# Edits to a minibinder against an Agaricus bisporus protein

The target was a CCHC-type domain-containing protein from *Agaricus bisporus*.

Target sequence: MLAEINTPLQNDVKSDVILEHAEDSGSGIFIAASRVPTSSETACVLKHIRRLITVAGVVPIKSTPVTSTSYLKVIDVPMIPAEPKVWQSTQRSAFTNALSISPVGKELSVAIKHAVRFMRTSANSDTCVAWVDICDSVAGTSARSYSGSKNCPNTIVIGGRNCQIRGAAPRPGSALCTRCMRWGHHSSVCRSKGIRCPLCRLPHSEATHHEYCAHSKRDPEARSCVNCSAAGKTKRNHSATDTSCPFWQNRFDRDWLKRQFPKK

Starting binder: GDRDRDRDRDRYLALLVYKRDDDRLEKVLLMDADGRAYNVTDDIRRDYRRLSRRQLVRDLRRFARRNGLPTRGLDNILIIFIVVDD

A model of the two together, with the target as the first chain:
């Protein structure tokens, strides 16, 4: 299927868009693309999907490995009393234990990528929201499954409460600038003099890293995070976009991010 | 089977483009059975998290009525999502 669409995108529309993966979820067809297509590119995709349906009667789809992250939240989680400096870890331990009890919770716990983070529902609430990042397909198939439906919501019982699992916005607080690769601002307001490669922090694009980076010839697998290097972290041999990066992990804590960098 | 193939030939296709890190749809195209494509981005509720199949079809049916298009092929619409991991 995808080759039958990518070929006319390249040949007829002269597009550099690539359709990478496809899944049939029963409610629709999900296709991962290399960038946002134009209206003319999307019309080309539609035309060739209709052609394939007409000829074959079905759209042939195969599964792809889980390669992406989806974002969930668990609502109305009871707050566990704890001192402020240990509250996140205390809450996380209670949450993890609750997940081990139910079939939905066990399945979710295997999919979790990063440390679950908790935010009080409101200033006066005795509940919090758990922000949960999961391994998922590019189409978000697992996230849709976990968040349930209006008639059959997925819930986890924690401290005697039914806590609903819902989809969450993927906006994690602070932005990662796509020009300079620094956390704390959007690229539209970037005041940096030049771009930085997320792989090695040198002044070139990621797309041209292997072509223009002198360091890549000596060690093509070497990575250097611009944020961790600038902050003097000992663990800095990762891409600036790596989700194991402490800056990604702390993206919800603007004060933590500010403490890593002096004011300009 | 063959019956499914005949229904597929008459159905509308919708293509929804969104970024995984954004709640908002980037664009929506509707294609009729004759292969005509319509940019309906401004006619659709753009909050992806709140957009259900039922709400999408309701918005598309409203678009079709306003523009003198048949609404019959919307009942079995095929929905294609283009997801950009940005």
């Amino acid at each position: 299927m995808l080759a039958e669409i990518n070929t006319p995108l390249q040949n007829d529309v002269k597009s550099d868009v690539i359709l990478e993966h496809a899944e049939d979820s029963g409610s629709g067809i999900f296709i991962a693309a290399s960038r946002v297509p134009t209206s003319s590119e999307t019309a080309c995709v539609l035309k060739h999907i209709r052609r394939l349906i007409t000829v074959a009667g079905v759209v042939p789809i195969k599964s792809t490995p889980v390669t992406s992250t989806s974002y969930l939240k668990v609502i109305d989680v009871p707050m566990i009393p704890a001192e402020p400096k240990v509250w996140q870890s205390t809450q996380r331990s209670a949450f993890t234990n609750a997940l081990s009890i139910s079939p939905v919770g066990k399945e979710l716990s295997v999919a979790i990528k990063h440390a679950v983070r908790f935010m009080r529902t409101s200033a006066n609430s005795d509940t919090c929201v758990a922000w949960v990042d999961i391994c998922d397909s590019v189409a978000g198939t697992s996230a849709r499954s976990y968040s349930g439906s209006k008639n059959c919501p997925n819930t986890i019982v924690i401290g005697g409460r039914n806590c609903q699992i819902r989809g969450a916005a993927p906006r994690p607080g602070s932005a990662l600038c796509t020009r300079c690769m620094r956390w704390g601002h959007h690229s539209s307001v970037c005041r940096s003099k030049g771009i930085r490669c997320p792989l090695c922090r040198l002044p070139h694009s990621e797309a041209t890293h292997h072509e223009y980076c002198a360091h890549s010839k000596r060690d093509p697998e070497a990575r250097s995070c611009v944020n961790c290097s600038a902050a003097g972290k000992t663990k800095r041999n990762h891409s600036a976009t790596d989700t194991s990066c402490p800056f990604w992990q702390n993206r919800f804590d603007r004060d933590w991010l500010k403490r890593q960098f002096p004011k300009k | 089977g063959d019956r499914d193939r005949d229904r597929d030939r008459d159905r509308y296709l919708a293509l929804l483009v969104y970024k995984r890190d954004d709640d908002r749809l980037e664009k929506v195209l509707l294609m009729d059975a004759d292969g005509r494509a319509y940019n309906v981005t401004d006619d659709i509720r753009r909050d992806y998290r709140r957009l259900s199949r039922r709400q999408l079809v309701r918005d598309l049916r409203r678009f079709a009525r306003r523009n003198g298009l048949p609404t019959r092929g919307l009942d079995n619409i095929l929905i294609i999502f283009i997801v950009v991991d940005d």

All structures and effects were computed by comparing predicted interfaces, and none was measured.

## p.Leu78Tyr and p.Asp86Asn

Introducing p.Leu78Tyr and p.Asp86Asn lowered the binder's predicted affinity. The larger Tyr78 kept leucine's contact with target Ile29 and reached Ile53, while position 86 remained unengaged. However, the binder shifted and its Ile79 lost backbone pairing with target Ile29, a possible cost of the added bulk. The starting design remained the parent sequence.

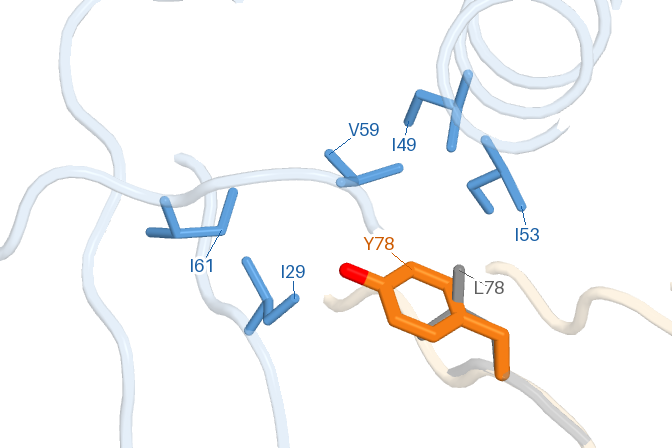
p.Leu78Tyr near target Ile29, Ile49 and Ile53, with the old side chain gray, the new one orange and target residues blue. In every panel, a dashed line is a polar contact in that particular model; only those that persist from model to model count as bonds in the text.

## p.Leu13Ile and p.Ser52Thr

This variant's predicted affinity decreased, and neither edit was kept. Ile13, like leucine, lay against target Leu46 and Arg50, and position 52 had no lasting contact. Isoleucine branches nearer the backbone, which may explain why the binder moved and its Leu78 left target Ile29.

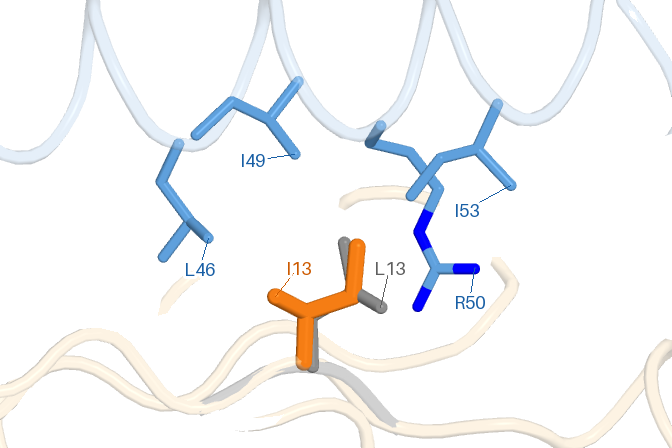
p.Leu13Ile near target Leu46, Arg50 and Ile53.

## p.Glu26Phe and p.Phe81Asn

Swapping in p.Glu26Phe and p.Phe81Asn gave a stronger predicted binder, which became the parent sequence. Phe26 met target Val36 as glutamate had, but with a better-matched nonpolar surface. Asn81 preserved the backbone pairing with target Ile29 and Ile31 and the contact with Phe30, while its amide added a hydrogen bond to the Ile29 backbone. The binder resettled, its Leu13 reaching target Ile53. Either edit could have supplied the gain.

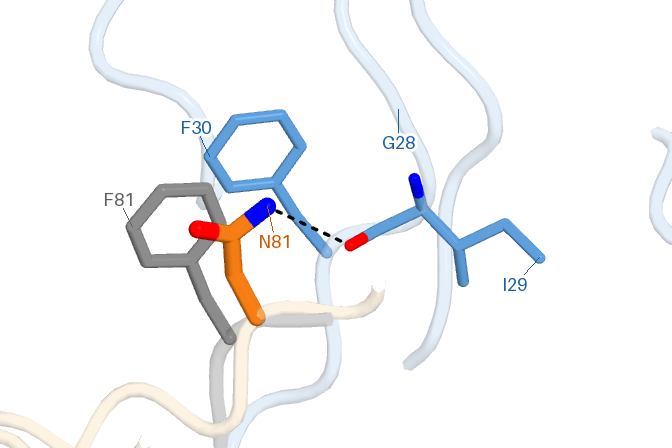
p.Phe81Asn near target Gly28, Ile29 and Phe30.

## p.Leu29Phe and p.Asp85Asn

Introducing p.Leu29Phe and p.Asp85Asn raised predicted affinity, and both were carried into the new parent sequence. Phe29 lay along a target helix, keeping Thr42 and Leu46 and exchanging Ala43 for Ser39. Asp85 had hydrogen-bonded to target Ser68, whereas neutral Asn85 bonded to the Thr69 backbone and rested against Tyr71. The binder's N-terminal loop, at Arg7 to Arg9, also gained hydrogen bonds to the backbone of target Gly57 and Val59. The edits' separate shares were unresolved.

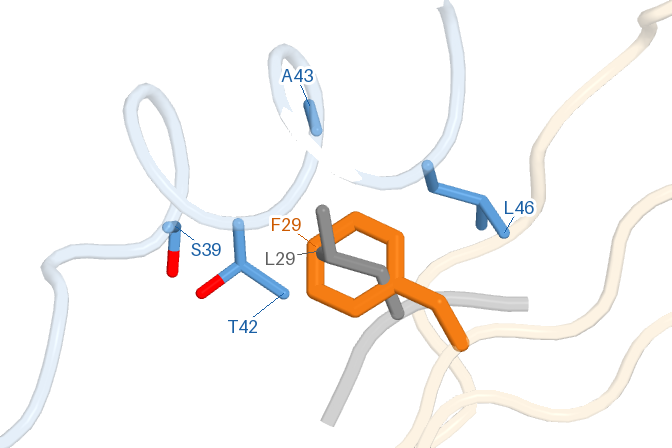
p.Leu29Phe near target Ser39, Thr42, Ala43 and Leu46.

## p.Arg50Tyr and p.Ile82Tyr

This variant's predicted affinity fell sharply, so the parent sequence stood. Binder position 50, previously free, only grazed the target. Ile82, in the pairing strand, had fitted against target Pro37 and Val45. Tyr82 lost Val45, reached Leu19, Ile31 and Ala33, and bonded to the Arg35 backbone. The ring may nevertheless have been too large, since the binder shifted and lost loop bonds to target Gly57.

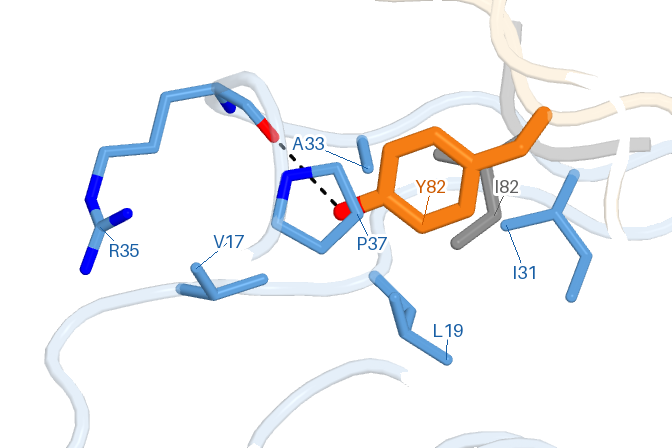
p.Ile82Tyr near target Leu19, Ile31, Ala33, Arg35 and Pro37.

## p.Met31Lys and p.Ala33Glu

Swapping in p.Met31Lys and p.Ala33Glu left a much weaker predicted binder that could not be placed reliably, and both were discarded. Met31 had covered target Leu46 and Arg50, which binder Ala33 only brushed. A positive charge beside that leucine and arginine was plausibly unfavorable, although the glutamate may have contributed.

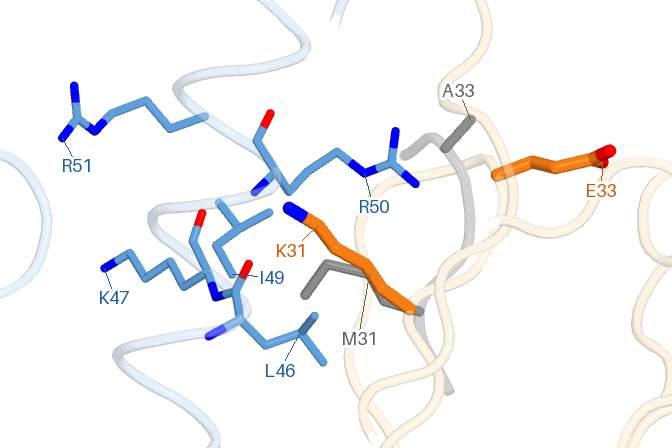
p.Met31Lys and p.Ala33Glu near target Leu46, Lys47 and Arg50.

## p.Asp32Lys and p.Arg50Lys

Introducing p.Asp32Lys and p.Arg50Lys greatly lowered predicted affinity, and neither was retained. Binder position 50 stayed clear of the target. Lys32 kept its backbone bond to target Arg50, but the charge reversal may have removed an attraction to that arginine. Binder loop contacts with target Gly57 and Val58 disappeared.

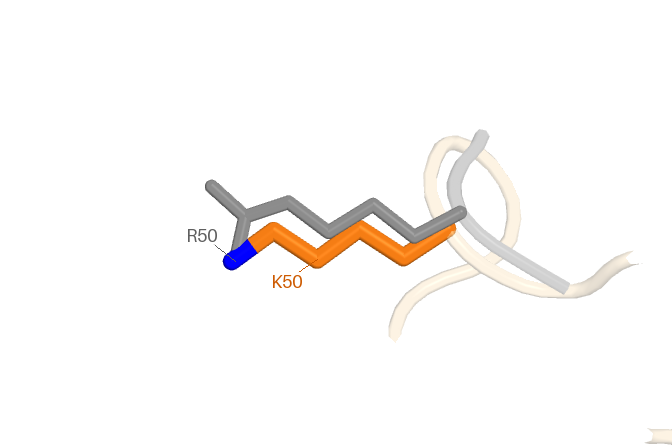
p.Arg50Lys in the binder, with no target residue near enough to draw.

## p.Met31Phe and p.Asp32Ser

This variant's predicted affinity dropped steeply, with no dependable binding arrangement, and it was set aside. Both edited residues had engaged target Arg50, Met31 by packing and Asp32 through its backbone. A rigid ring may have fitted worse than flexible methionine, and serine removed the negative charge.

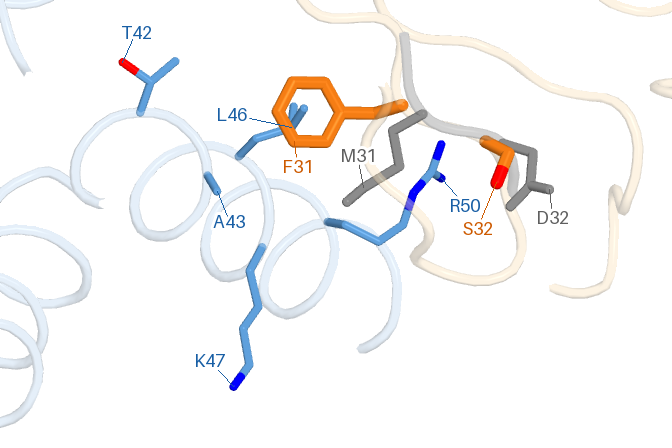
p.Met31Phe and p.Asp32Ser near target Leu46, Lys47 and Arg50.

## p.Asp6Gln and p.Asp32Gly

Swapping in p.Asp6Gln and p.Asp32Gly weakened predicted binding, leaving the parent sequence unchanged. Gln6 lost aspartate's marginal contact with target Gly57 and Val58, as neighboring loop contacts there also lapsed. Gly32 still bonded to target Arg50 through its backbone, so any cost at that position probably arose from lost charge or added flexibility.

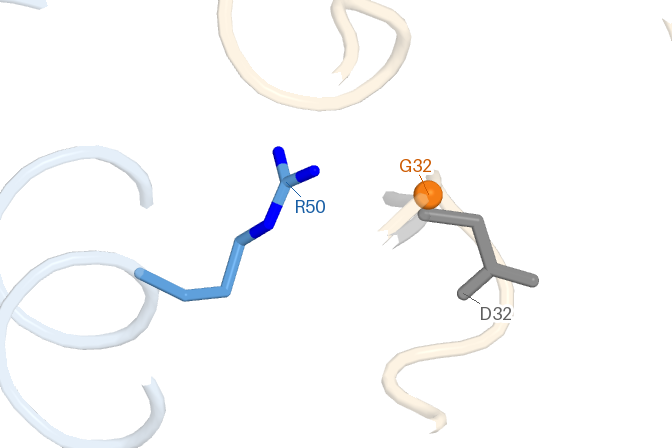
p.Asp32Gly near target Arg50.

## p.Arg20His and p.Ile80Leu

Introducing p.Arg20His and p.Ile80Leu markedly lowered predicted affinity and left the binder's placement uncertain. Neither was kept. Arg20 had hydrogen-bonded to target Ser68 and Ser70 and the backbones of Thr69 and Val138, a network that the shorter histidine could probably not span. Leucine also reshaped position 80, which had rested on target Ile29 and Ile49.

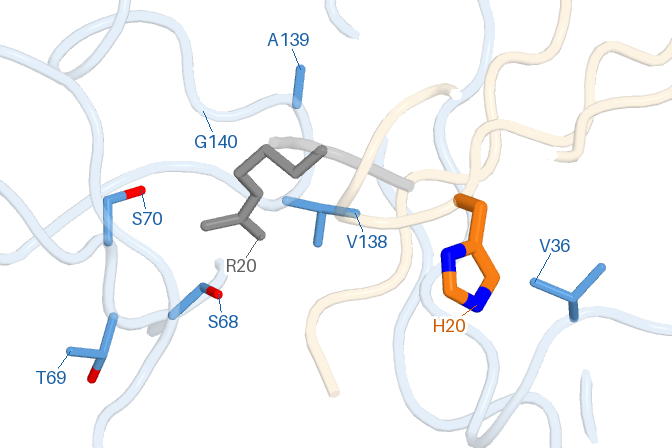
p.Arg20His near target Ser68, Thr69, Ser70 and Val138.

## p.Arg11Glu and p.Asp86Arg

This variant's predicted affinity decreased greatly, and it was dropped. Glu11 kept the backbone bond to target Arg50, and position 86 still only skimmed Ser34. These unchanged contacts did not explain the result, though the binder's loop lost contacts with target Gly57 and Val58.

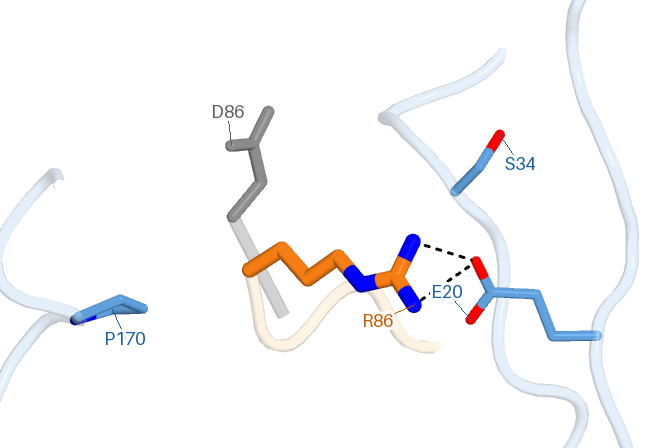
p.Asp86Arg near target Glu20, Ser34 and Pro170.

## p.Met31Leu and p.Asp32Ser

Swapping in p.Met31Leu and p.Asp32Ser gave a far weaker predicted binder, which was not pursued. Leu31 still touched target Leu46 and Arg50, but Ser32 lost the Arg50 bond, and the shifted binder gave up bonds to target Gly57 and Val59. Every replacement of Asp32 had accompanied a decline, suggesting a role for its charge, although none was tested alone.

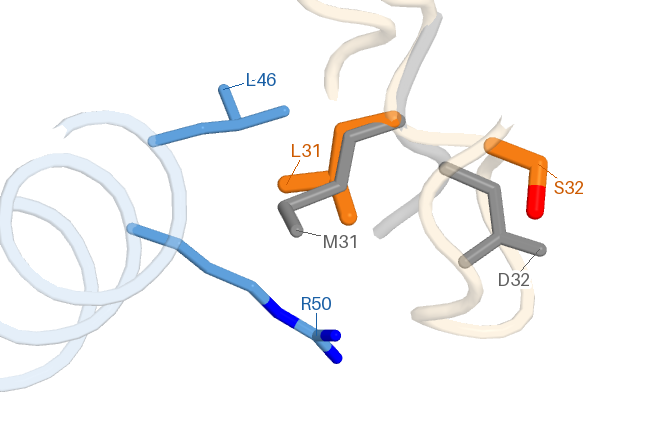
p.Met31Leu and p.Asp32Ser near target Leu46 and Arg50.

## p.Gln55Glu and p.Val83Ile

Introducing p.Gln55Glu and p.Val83Ile lowered predicted affinity, so the parent sequence remained. Position 55, in a binder helix, made no persistent contact. Ile83 kept the backbone pairing with target Ile31 and Ala33 but met Phe30 instead of Val138. Its extra carbon may have disturbed the fit, as loop bonds to target Gly57 and Val59 were lost.

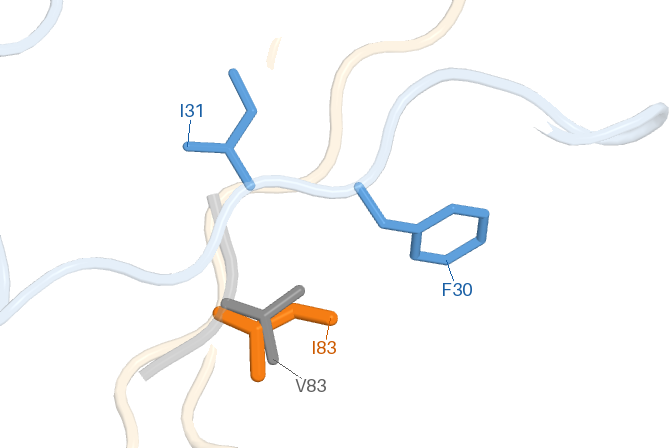
p.Val83Ile near target Phe30 and Ile31.

## p.Ile80Val and p.Val83Ile

This variant's predicted affinity fell substantially, and both edits were rejected. Ile83 again traded target Val138 for Phe30, and the same loop bonds vanished. Val80 kept isoleucine's contacts with target Ile29 and Ile49, but the steeper decline than in the preceding variant suggested that it filled this hydrophobic site less well.

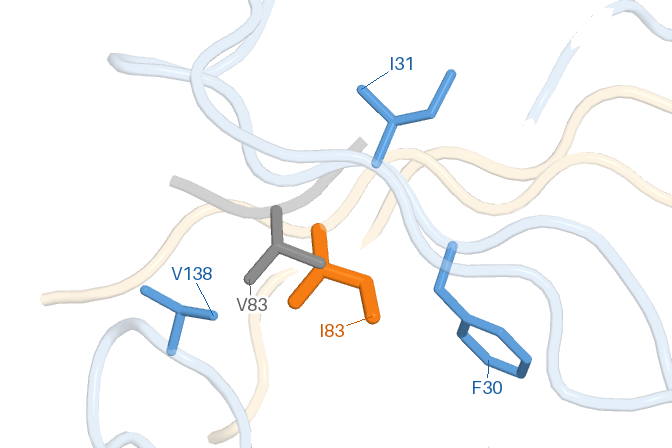
p.Val83Ile near target Phe30, Ile31 and Val138.

## p.Tyr12Ile and p.Ile79Tyr

Swapping in p.Tyr12Ile and p.Ile79Tyr left a much weaker predicted binder with no reliable docking position, and neither was adopted. Tyr12 had scarcely met target Arg50, while Ile79 had paired with the target's Ile29 backbone. Neither contact clearly depended on side-chain identity, so the cause remained uncertain.

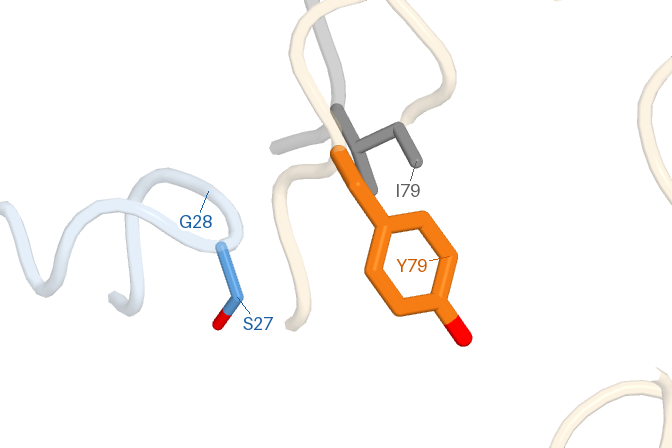
p.Ile79Tyr near target Ser27 and Gly28.

## The resulting design and the target's preferences

The best design carried p.Glu26Phe, p.Leu29Phe, p.Phe81Asn and p.Asp85Asn. Its interface was modelled with confidence, and its predicted affinity far exceeded that of the starting binder.

Final binder: GDRDRDRDRDRYLALLVYKRDDDRLFKVFLMDADGRAYNVTDDIRRDYRRLSRRQLVRDLRRFARRNGLPTRGLDNILIINIVVND

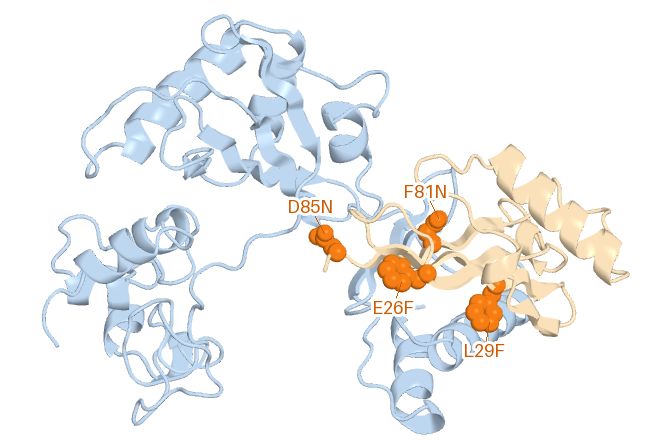
The final complex, with the target pale blue, the binder pale orange and the changed side chains as orange spheres.

The predictions favored a binder strand paired, through positions 79, 81 and 83, with target Ile29 to Ala33. They favored the β-branched Ile79, Ile80, Ile82 and Val83 along it, and an amide at 81 able to bond to the target backbone. On the target's helical face, the preferred design placed hydrophobic Leu13, Phe29 and Met31 around Leu46, with acidic Asp32 near Arg50, while binder Phe26 covered target Val36. Polar anchors completed the interface: binder Arg20 and Asn85 at target Ser68 to Tyr71, and the backbone of binder residues 7 to 9 near target Gly57.

The predictions disfavored variants with tyrosine at binder positions 78, 79 or 82, a shorter residue at 20, replacements of Met31 or Asp32, or even small changes of aliphatic shape at 13, 80 and 83. Because all edits came in pairs, these preferences remained inferences rather than isolated effects.